The target was an endonuclease from the Parcubacteria group, possibly a single domain of it.

Target sequence: MSYIVYILKSDSKNKFYIGCTSKLEKRIFYHNNGKNKSTKPYKPWRIIYTEKFENKNDAYRKEWFLKHPNGYKNKKSILLKYGGVG

Starting nanobody (VHH), numbered sequentially along the chain: QVQLVETGGGLVQPGGSLRLSCTASGFSGKPNFGTWYRQAPGKQRELVAVIIVSLGLINYTDSVRGRFTISRDNTKNMVYLQMNSLKPEDTAVYYCNVNGTGSWGQGTQVTVSS

A model of the two together, with the target as the first chain:
């Protein structure tokens, strides 16, 4: 029903993970329990950004944009400003 | 700078209860994510509970489900963890985080021993 684009931050220097899920409250445990090959070495993970979408394609488009090399770098800076900076 | 302070830990007998509090200072945004982690001696820090306020979502690790309750104060930058039916395996230093910001706080020690 709802789709959530999210960004996780590790304690590791500049390690971020971008994903999309309909069940973020379960997905954060999946990452922190070491069930994802790419995120397992950098546990623990903290949520720093969420954005809710009602349309799946819009969520996937946003996820793709955040993962694009140029978009990810620039948008990560902006998202940390709004989502994590007080 | 955001600073996190955990309070409410202590020594309790098995079956006892504790209420942990997480205060975030230096935070000017609206709290959206509240989390509790714990770290037992010799183990990695593990996620215990999460609340995502804007989405109305709550979840727990399996070993505490039904015994712990995460909540937050709507008017303050505070997150709580009510811990009931405590067991020796819950012994750990508990750490909170709000909105994924700041360094870890000092944590609060919870010791469950007879």
């Amino acid at each position: 029903m709802s789709y959530i684009v999210y960004i996780l931050k590790s304690d590791s220097k500049n390690k971020f993970y971008i994903g999309c899920t309909s069940k973020l409250e379960k997905r954060i445990f999946y990452h922190n329990n070491g069930k994802n090959k790419s995120t397992k070495p950098y546990k623990p993970w903290r949520i720093i950004y969420t954005e809710k979408f009602e349309n799946k394609n819009d969520a996937y488009r946003k996820e793709w944009f955040l993962k694009h090399p140029n978009g990810y770098k620039n948008k990560k800076s902006i998202l940390l400003k709004y989502g994590g900076v007080g | 700078q955001v600073q996190l302070v955990e309070t409410g830990g202590g020594l309790v007998q098995p079956g006892g209860s504790l209420r942990l509090s997480c205060t975030a200072s230096g935070f000017s945004g609206k709290p959206n994510f509240g989390t509790w982690y714990r770290q037992a001696p010799g183990k990695q820090r593990e996620l215990v509970a999460v609340i995502i306020v804007s989405l109305g979502l709550i979840n727990y690790t399996d070993s505490v489900r039904g015994r712990f309750t995460i909540s937050r104060d709507n008017t303050k930058n505070m997150v709580y963890l009510q811990m009931n039916s405590l067991k020796p395996e819950d012994t750990a230093v508990y750490y909170c985080n709000v909105n994924g910001t700041g360094s870890w706080g000092q944590g609060t020690q919870v010791t469950v021993s007879s």

All structures were computer models, and the effects on binding were predicted from their interfaces rather than measured.

## Round 1: G100N

G100N added a side chain in CDR3, where the glycine had only grazed target R46, I47 and I48. In the predictions it appeared to have no effect on binding, so the starting design remained the template, the best design so far. The asparagine lay against target I48 and Y82 and hydrogen-bonded to the Y82 backbone, but these contacts brought no evident benefit.

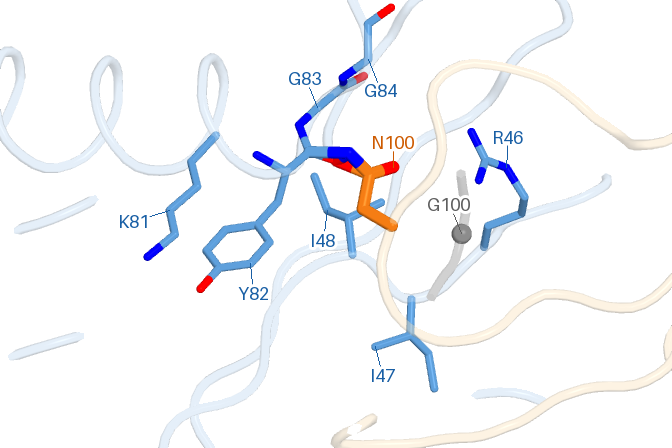
G100N near target R46, I47, I48 and Y82, with the old residue in gray, the new in orange and target residues in blue. Throughout, dashed lines are the polar contacts of just the one model drawn; the discussion ignores those that don't recur across predictions.

## Round 2: G29S/F33I

Both edits fell in CDR1, where G29 had no lasting target contact and F33 covered the target strand from I47 to T50. All told, the G29S/F33I variant was predicted to bind much like the template and was set aside. S29 stayed free and I33 reached only target I47, suggesting that the ring's broad coverage was dispensable.

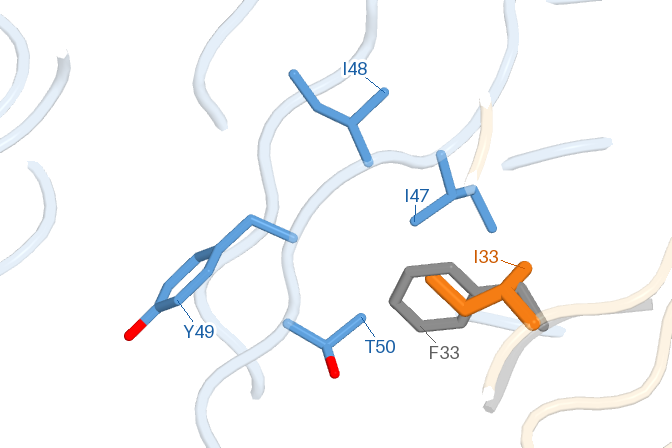
F33I beside target I47, I48, Y49 and T50.

## Round 3: S28L

S28L replaced a CDR1 serine that made no consistent contact with the target. The models rated it a likely wash, and it was not kept. The leucine found no partner either, so its added hydrophobic surface probably contributed nothing to the interface.

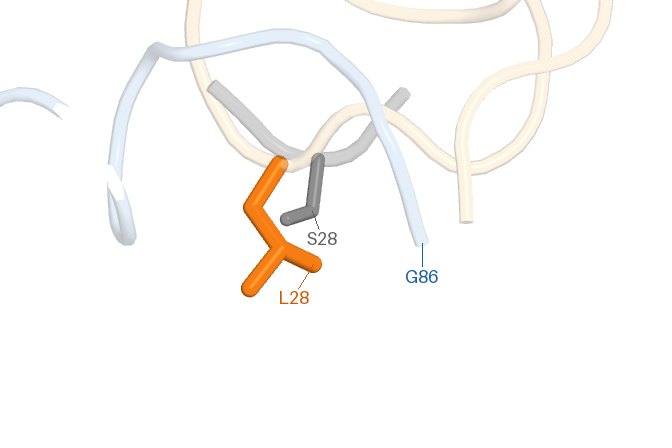
S28L shown with target G86.

## Round 4: V50I

V50I enlarged a CDR2 valine that rested on target E25 and F29. It appeared to leave predicted binding unchanged, and the template stood. The isoleucine kept E25 but met target I28 instead of F29, plausibly an even exchange of hydrophobic contacts along one helix.

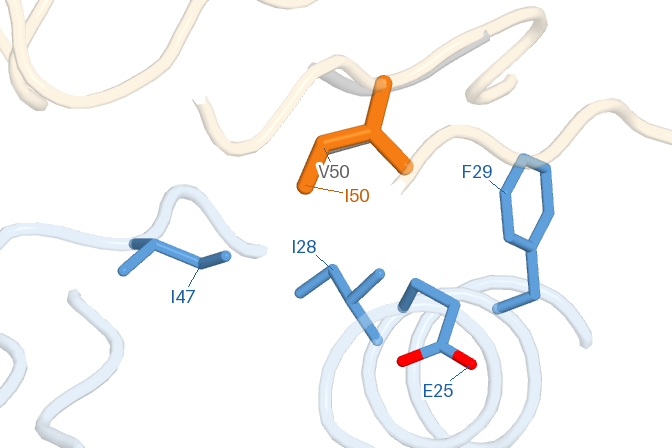
V50I with target E25, I28, F29 and I47.

## Round 5: G29L

G29L put leucine in place of a CDR1 glycine that did not engage the target. On balance, the variant was expected to bind no differently, and the glycine was retained. L29 also stayed clear of the interface, which may explain why this position tolerated a side chain.

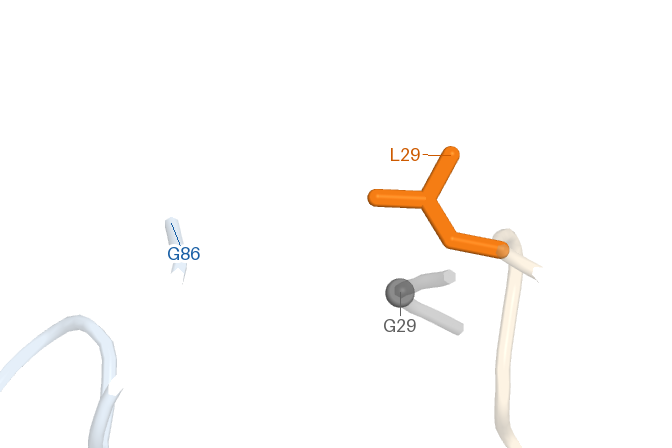
G29L shown with target G86.

## Round 6: F27S/N59L

In CDR1, F27 had touched target G86. In CDR2, N59 had lain against target E25 and F29 and hydrogen-bonded to the E25 backbone. F27S/N59L was predicted to be a large setback and was discarded.

S27 lost its contact, while L59 kept the packing but could not form the hydrogen bond. Binder L47, V50 and I52 also parted from target I28, F29 and L24, respectively. The amide may have held this face against the helix, although the edits were not tested separately.

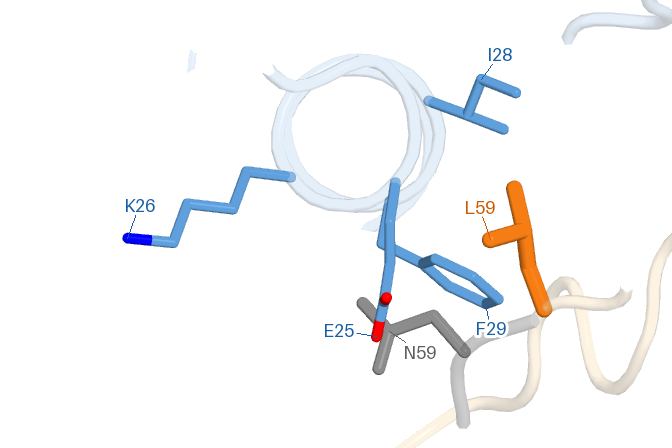
N59L with target E25, K26, I28 and F29.

## Round 7: S54Y/T101E

S54 in CDR2 had brushed target T50, and T101 in CDR3 had brushed target R46. S54Y/T101E appeared to make no difference to computed binding and was not adopted. Y54 packed against and hydrogen-bonded to T50, and binder G100 gained a backbone hydrogen bond with target I47, while E101 still scarcely reached R46. The added contacts do not explain the unchanged result.

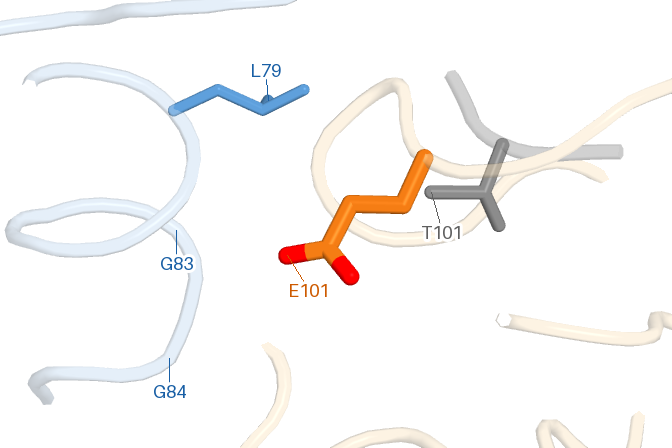
T101E shown with target L79, G83 and G84.

## Round 8: I52D/N59K

These edits placed charges in CDR2, where I52 had contacted target L24 and I47, and N59 had engaged target E25 and F29. All told, the I52D/N59K variant was predicted to bind far more weakly and was rejected. It could not be placed reliably on the target, leaving its contacts unknown. Burial of the aspartate or loss of the N59 hydrogen bond might have contributed.

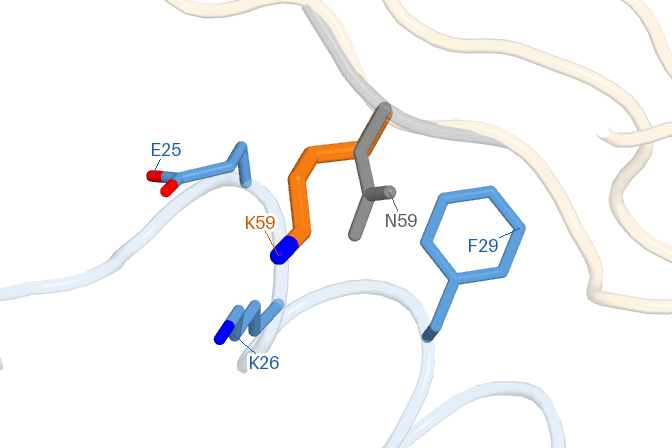
N59K near target E25, K26 and F29, with the variant overlaid on the template's pose.

## Round 9: N97E

N97E introduced an acid in CDR3, where the asparagine had leaned on target R46. By the predictions it was likely a setback, and N97 stayed. The glutamate kept that contact and formed a salt bridge with R46, so the contacts alone do not account for the decline. The cost of stripping water from the charge may have outweighed the pairing.

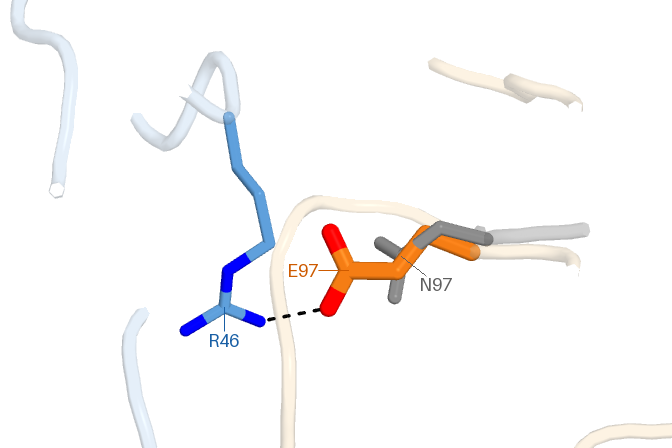
N97E beside target R46.

## Round 10: F27Q/I52E

This pair replaced binder F27, which touched target G86, and binder I52, which touched target L24 and I47. F27Q/I52E appeared to have no net effect on modelled binding, and the template was unchanged.

Neither new residue held a target contact. The binder shifted, with its N32 hydrogen-bonding to target T50 and its Q44 to the backbone of target K43, perhaps in compensation. Tolerance of the loss of F27 pointed tentatively to N59L as the costlier edit in round 6.

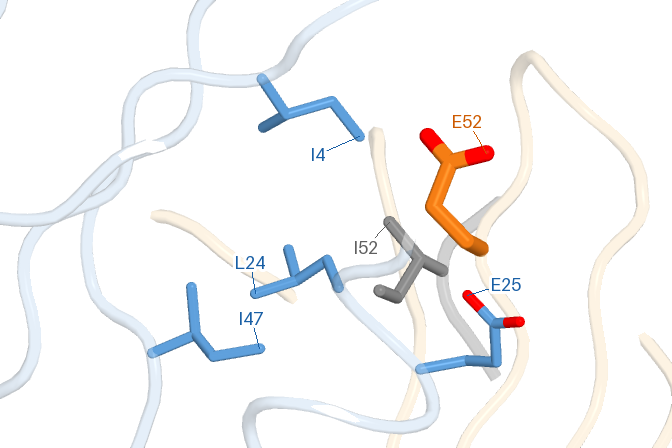
I52E with target I4, L24, E25 and I47.

## Round 11: F33L/V50T

Binder F33 had spanned target I47 to T50, and binder V50 had met target E25 and F29. Overall, the F33L/V50T variant was expected to bind much more weakly and was dropped. No dependable model of the complex emerged. Since a smaller residue at position 33 had been tolerated in round 2, the threonine hydroxyl near F29 was a plausible cause, but leucine's different shape could not be excluded.

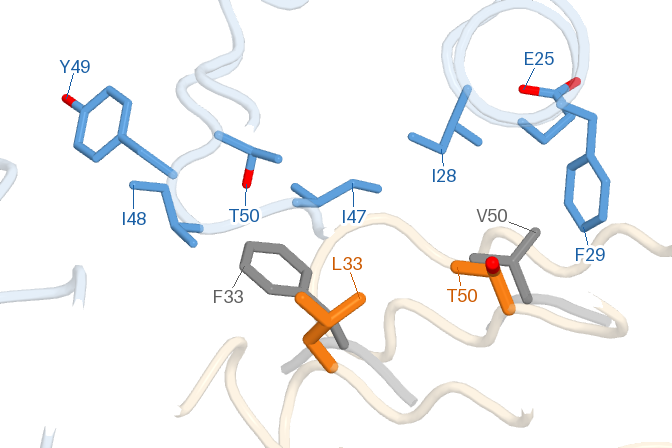
F33L/V50T with target E25, I28, F29 and I47 to T50.

## Round 12: F33W

F33W enlarged the CDR1 ring lying across target I47 to T50. It was likely a wash for predicted binding and was not carried forward. The tryptophan preserved those contacts and hydrogen-bonded to the I47 backbone, while binder Q44 engaged target K43 and P44. Again, a more extensive interface did not translate into a predicted gain.

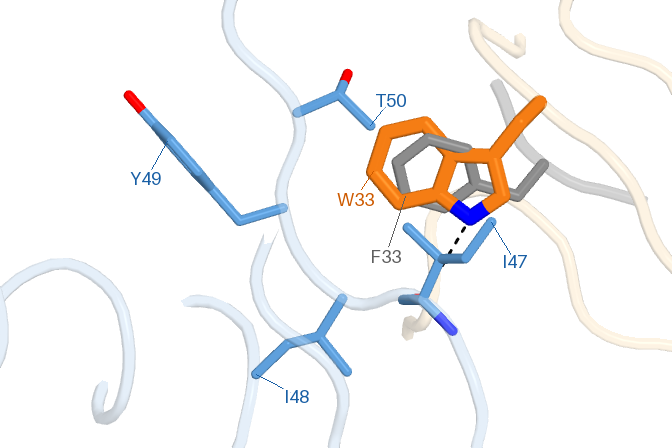
F33W beside target I47, I48, Y49 and T50.

## Round 13: F33I

F33I, now made alone, replaced the same ring on target I47 to T50 with a branched aliphatic side chain. It appeared to improve predicted binding, and this variant became the template.

I33 touched only target I47, so the contacts offer no direct explanation. A compact, β-branched residue may sit more comfortably against the strand. The same edit had been neutral alongside G29S, so either the serine offset its benefit or the gain was not robust.

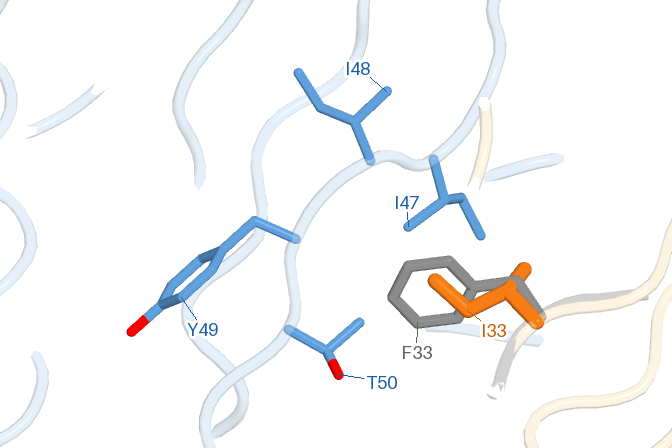
F33I with target I47, I48, Y49 and T50.

## Round 14: L57R/G102D

L57 in CDR2 had rested against target E25, and G102 in CDR3 had hydrogen-bonded through its backbone to target R46. All told, the L57R/G102D variant was predicted to bind more strongly, and both edits entered the template.

R57 kept the packing, formed a salt bridge with E25 and hydrogen-bonded to the backbone of target S22. D102 formed salt bridges with target K9 and R46. Matching the target's charges probably helped, though neither edit could be credited alone.

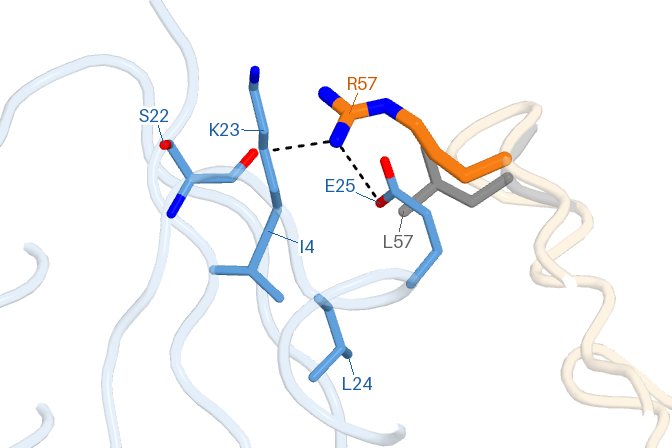
L57R with target I4, S22, K23, L24 and E25.

## Round 15: G34L/I52L

G34 in CDR1 had no persistent target contact, while I52 in CDR2 now sat against target L24 and E25. The models marked G34L/I52L as a likely improvement, and it became the template.

L52 kept the same partners and L34 stayed off the target. Binder I33 gained target I48, but binder L47, V50 and W104 lost packing against target N32, E25 and D11, respectively. These changes leave the gain unexplained. L34 might have steadied the nanobody, or L52 might have fitted the helix better.

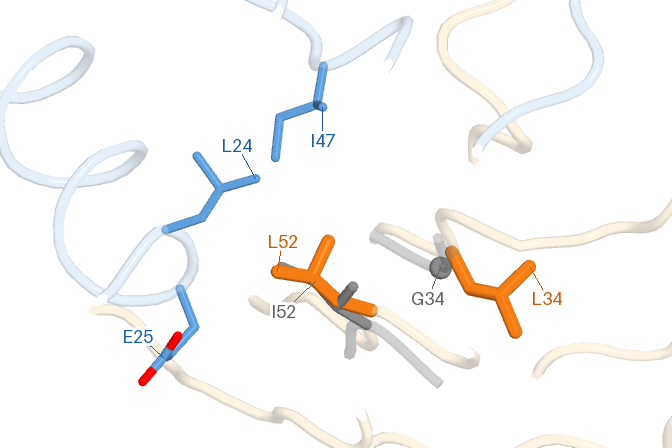
G34L/I52L with target L24, E25 and I47.

## Round 16: R57I/N99V

Binder R57 had paired with target E25 and the S22 backbone, whereas N99 in CDR3 only skimmed target I47, I48 and Y82. R57I/N99V appeared to impair predicted binding severely and was rejected.

I57 still touched E25 but lacked the salt bridge and hydrogen bond. V99 settled on target I47 to Y49, while binder I33 moved from I47 and I48 to target T50. Either the lost polar contacts or crowding along the strand could have been responsible.

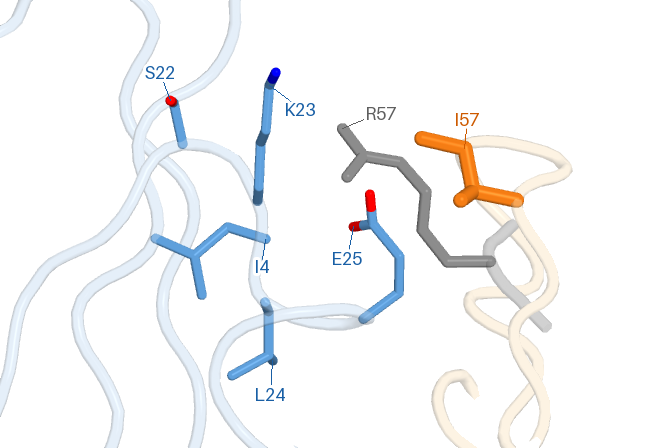
R57I with target I4, S22, K23, L24 and E25.

## Round 17: N97K/G100S

Both edits lay in CDR3 near target R46, which N97 now touched lightly and the G100 backbone held by a hydrogen bond. Taken as a whole, the N97K/G100S variant was computed to bind far more weakly, and the template was retained.

The binder adopted a different pose, with K97 against target E51 and S100 hydrogen-bonded to the backbone of target T50. Repulsion between the lysine and R46 was one possible cause, and reduced loop flexibility another.

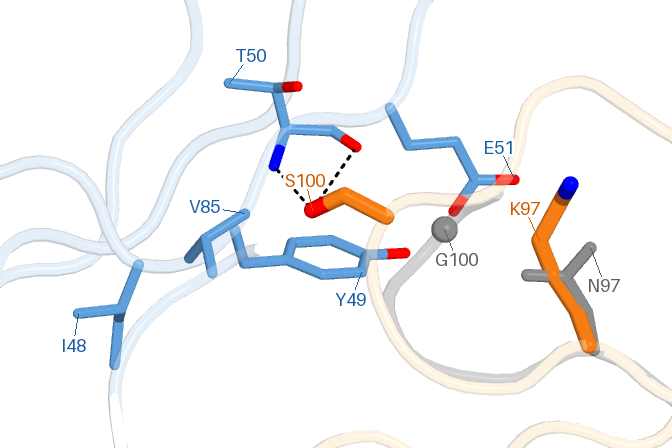
N97K/G100S near target I48, Y49, T50 and E51, with the template overlaid on the new pose.

## Round 18: S28G/L52Y

S28 in CDR1 had made glancing contact with target K81, and L52 in CDR2 had fitted against target L24 and E25. S28G/L52Y was likely a major setback for predicted binding and was not kept.

G28 held no contact, while Y52 extended its reach to target I47 and T50. The pose shifted, breaking the hydrogen bonds from framework Y37 and Q44 to target W45 and K43. The bulky ring may have levered the binder aside, although S28G could have contributed.

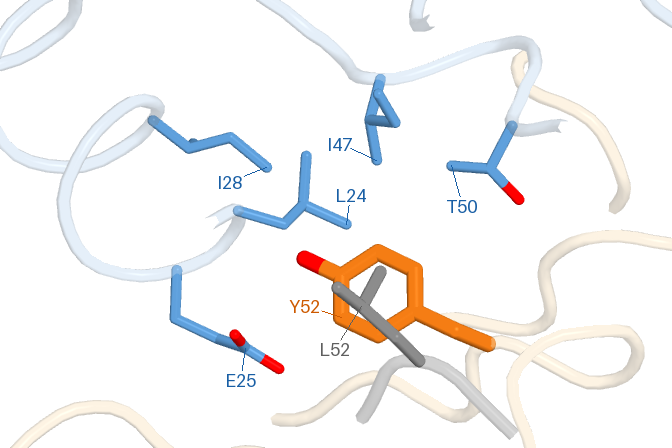
L52Y with target L24, E25, I28, I47 and T50.

## The resulting design and the target's preferences

The best design was the round 15 template, F33I/G34L/I52L/L57R/G102D, which was predicted to bind far better than the start.

Final sequence: QVQLVETGGGLVQPGGSLRLSCTASGFSGKPNILTWYRQAPGKQRELVAVILVSLGRINYTDSVRGRFTISRDNTKNMVYLQMNSLKPEDTAVYYCNVNGTDSWGQGTQVTVSS

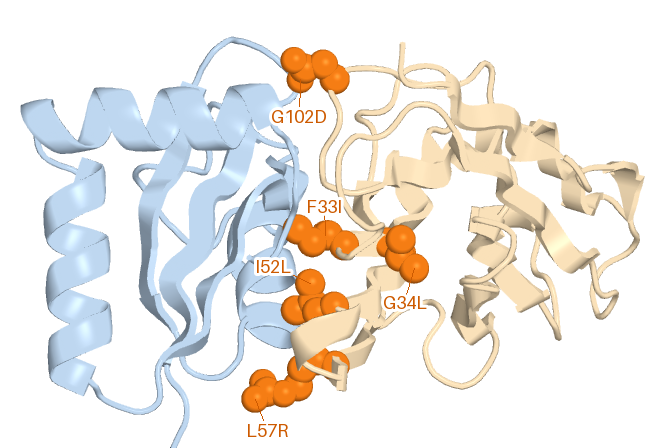
The final complex, with the target in pale blue, the binder in pale orange and side chains that differ from the start as orange spheres.

The predictions favored a hydrophobic centre built from side chains of moderate size. Binder I33 met target I47 and I48, while binder L47, V50 and L52 covered the helix from target L24 to F29. L34 accompanied L52 without a steady target contact of its own.

Around this centre, they favored complementary charges and hydrogen bonds to the target backbone. These came from arginine at binder position 57 for target E25 and S22, aspartate at 102 for target K9 and R46, and asparagine at 59 for the E25 backbone. Framework Y37, Q44 and W104, together with the CDR3 backbone, held target K43, W45 and R46.

The predictions disfavored glutamate at binder position 97. They also went against paired edits that included lysine at 97, threonine at 50, aspartate or tyrosine at 52, or the loss of R57 or N59, although none of these was isolated. Leucine at 28 or 29 offered nothing, and extra contacts alone were a poor guide to predicted binding.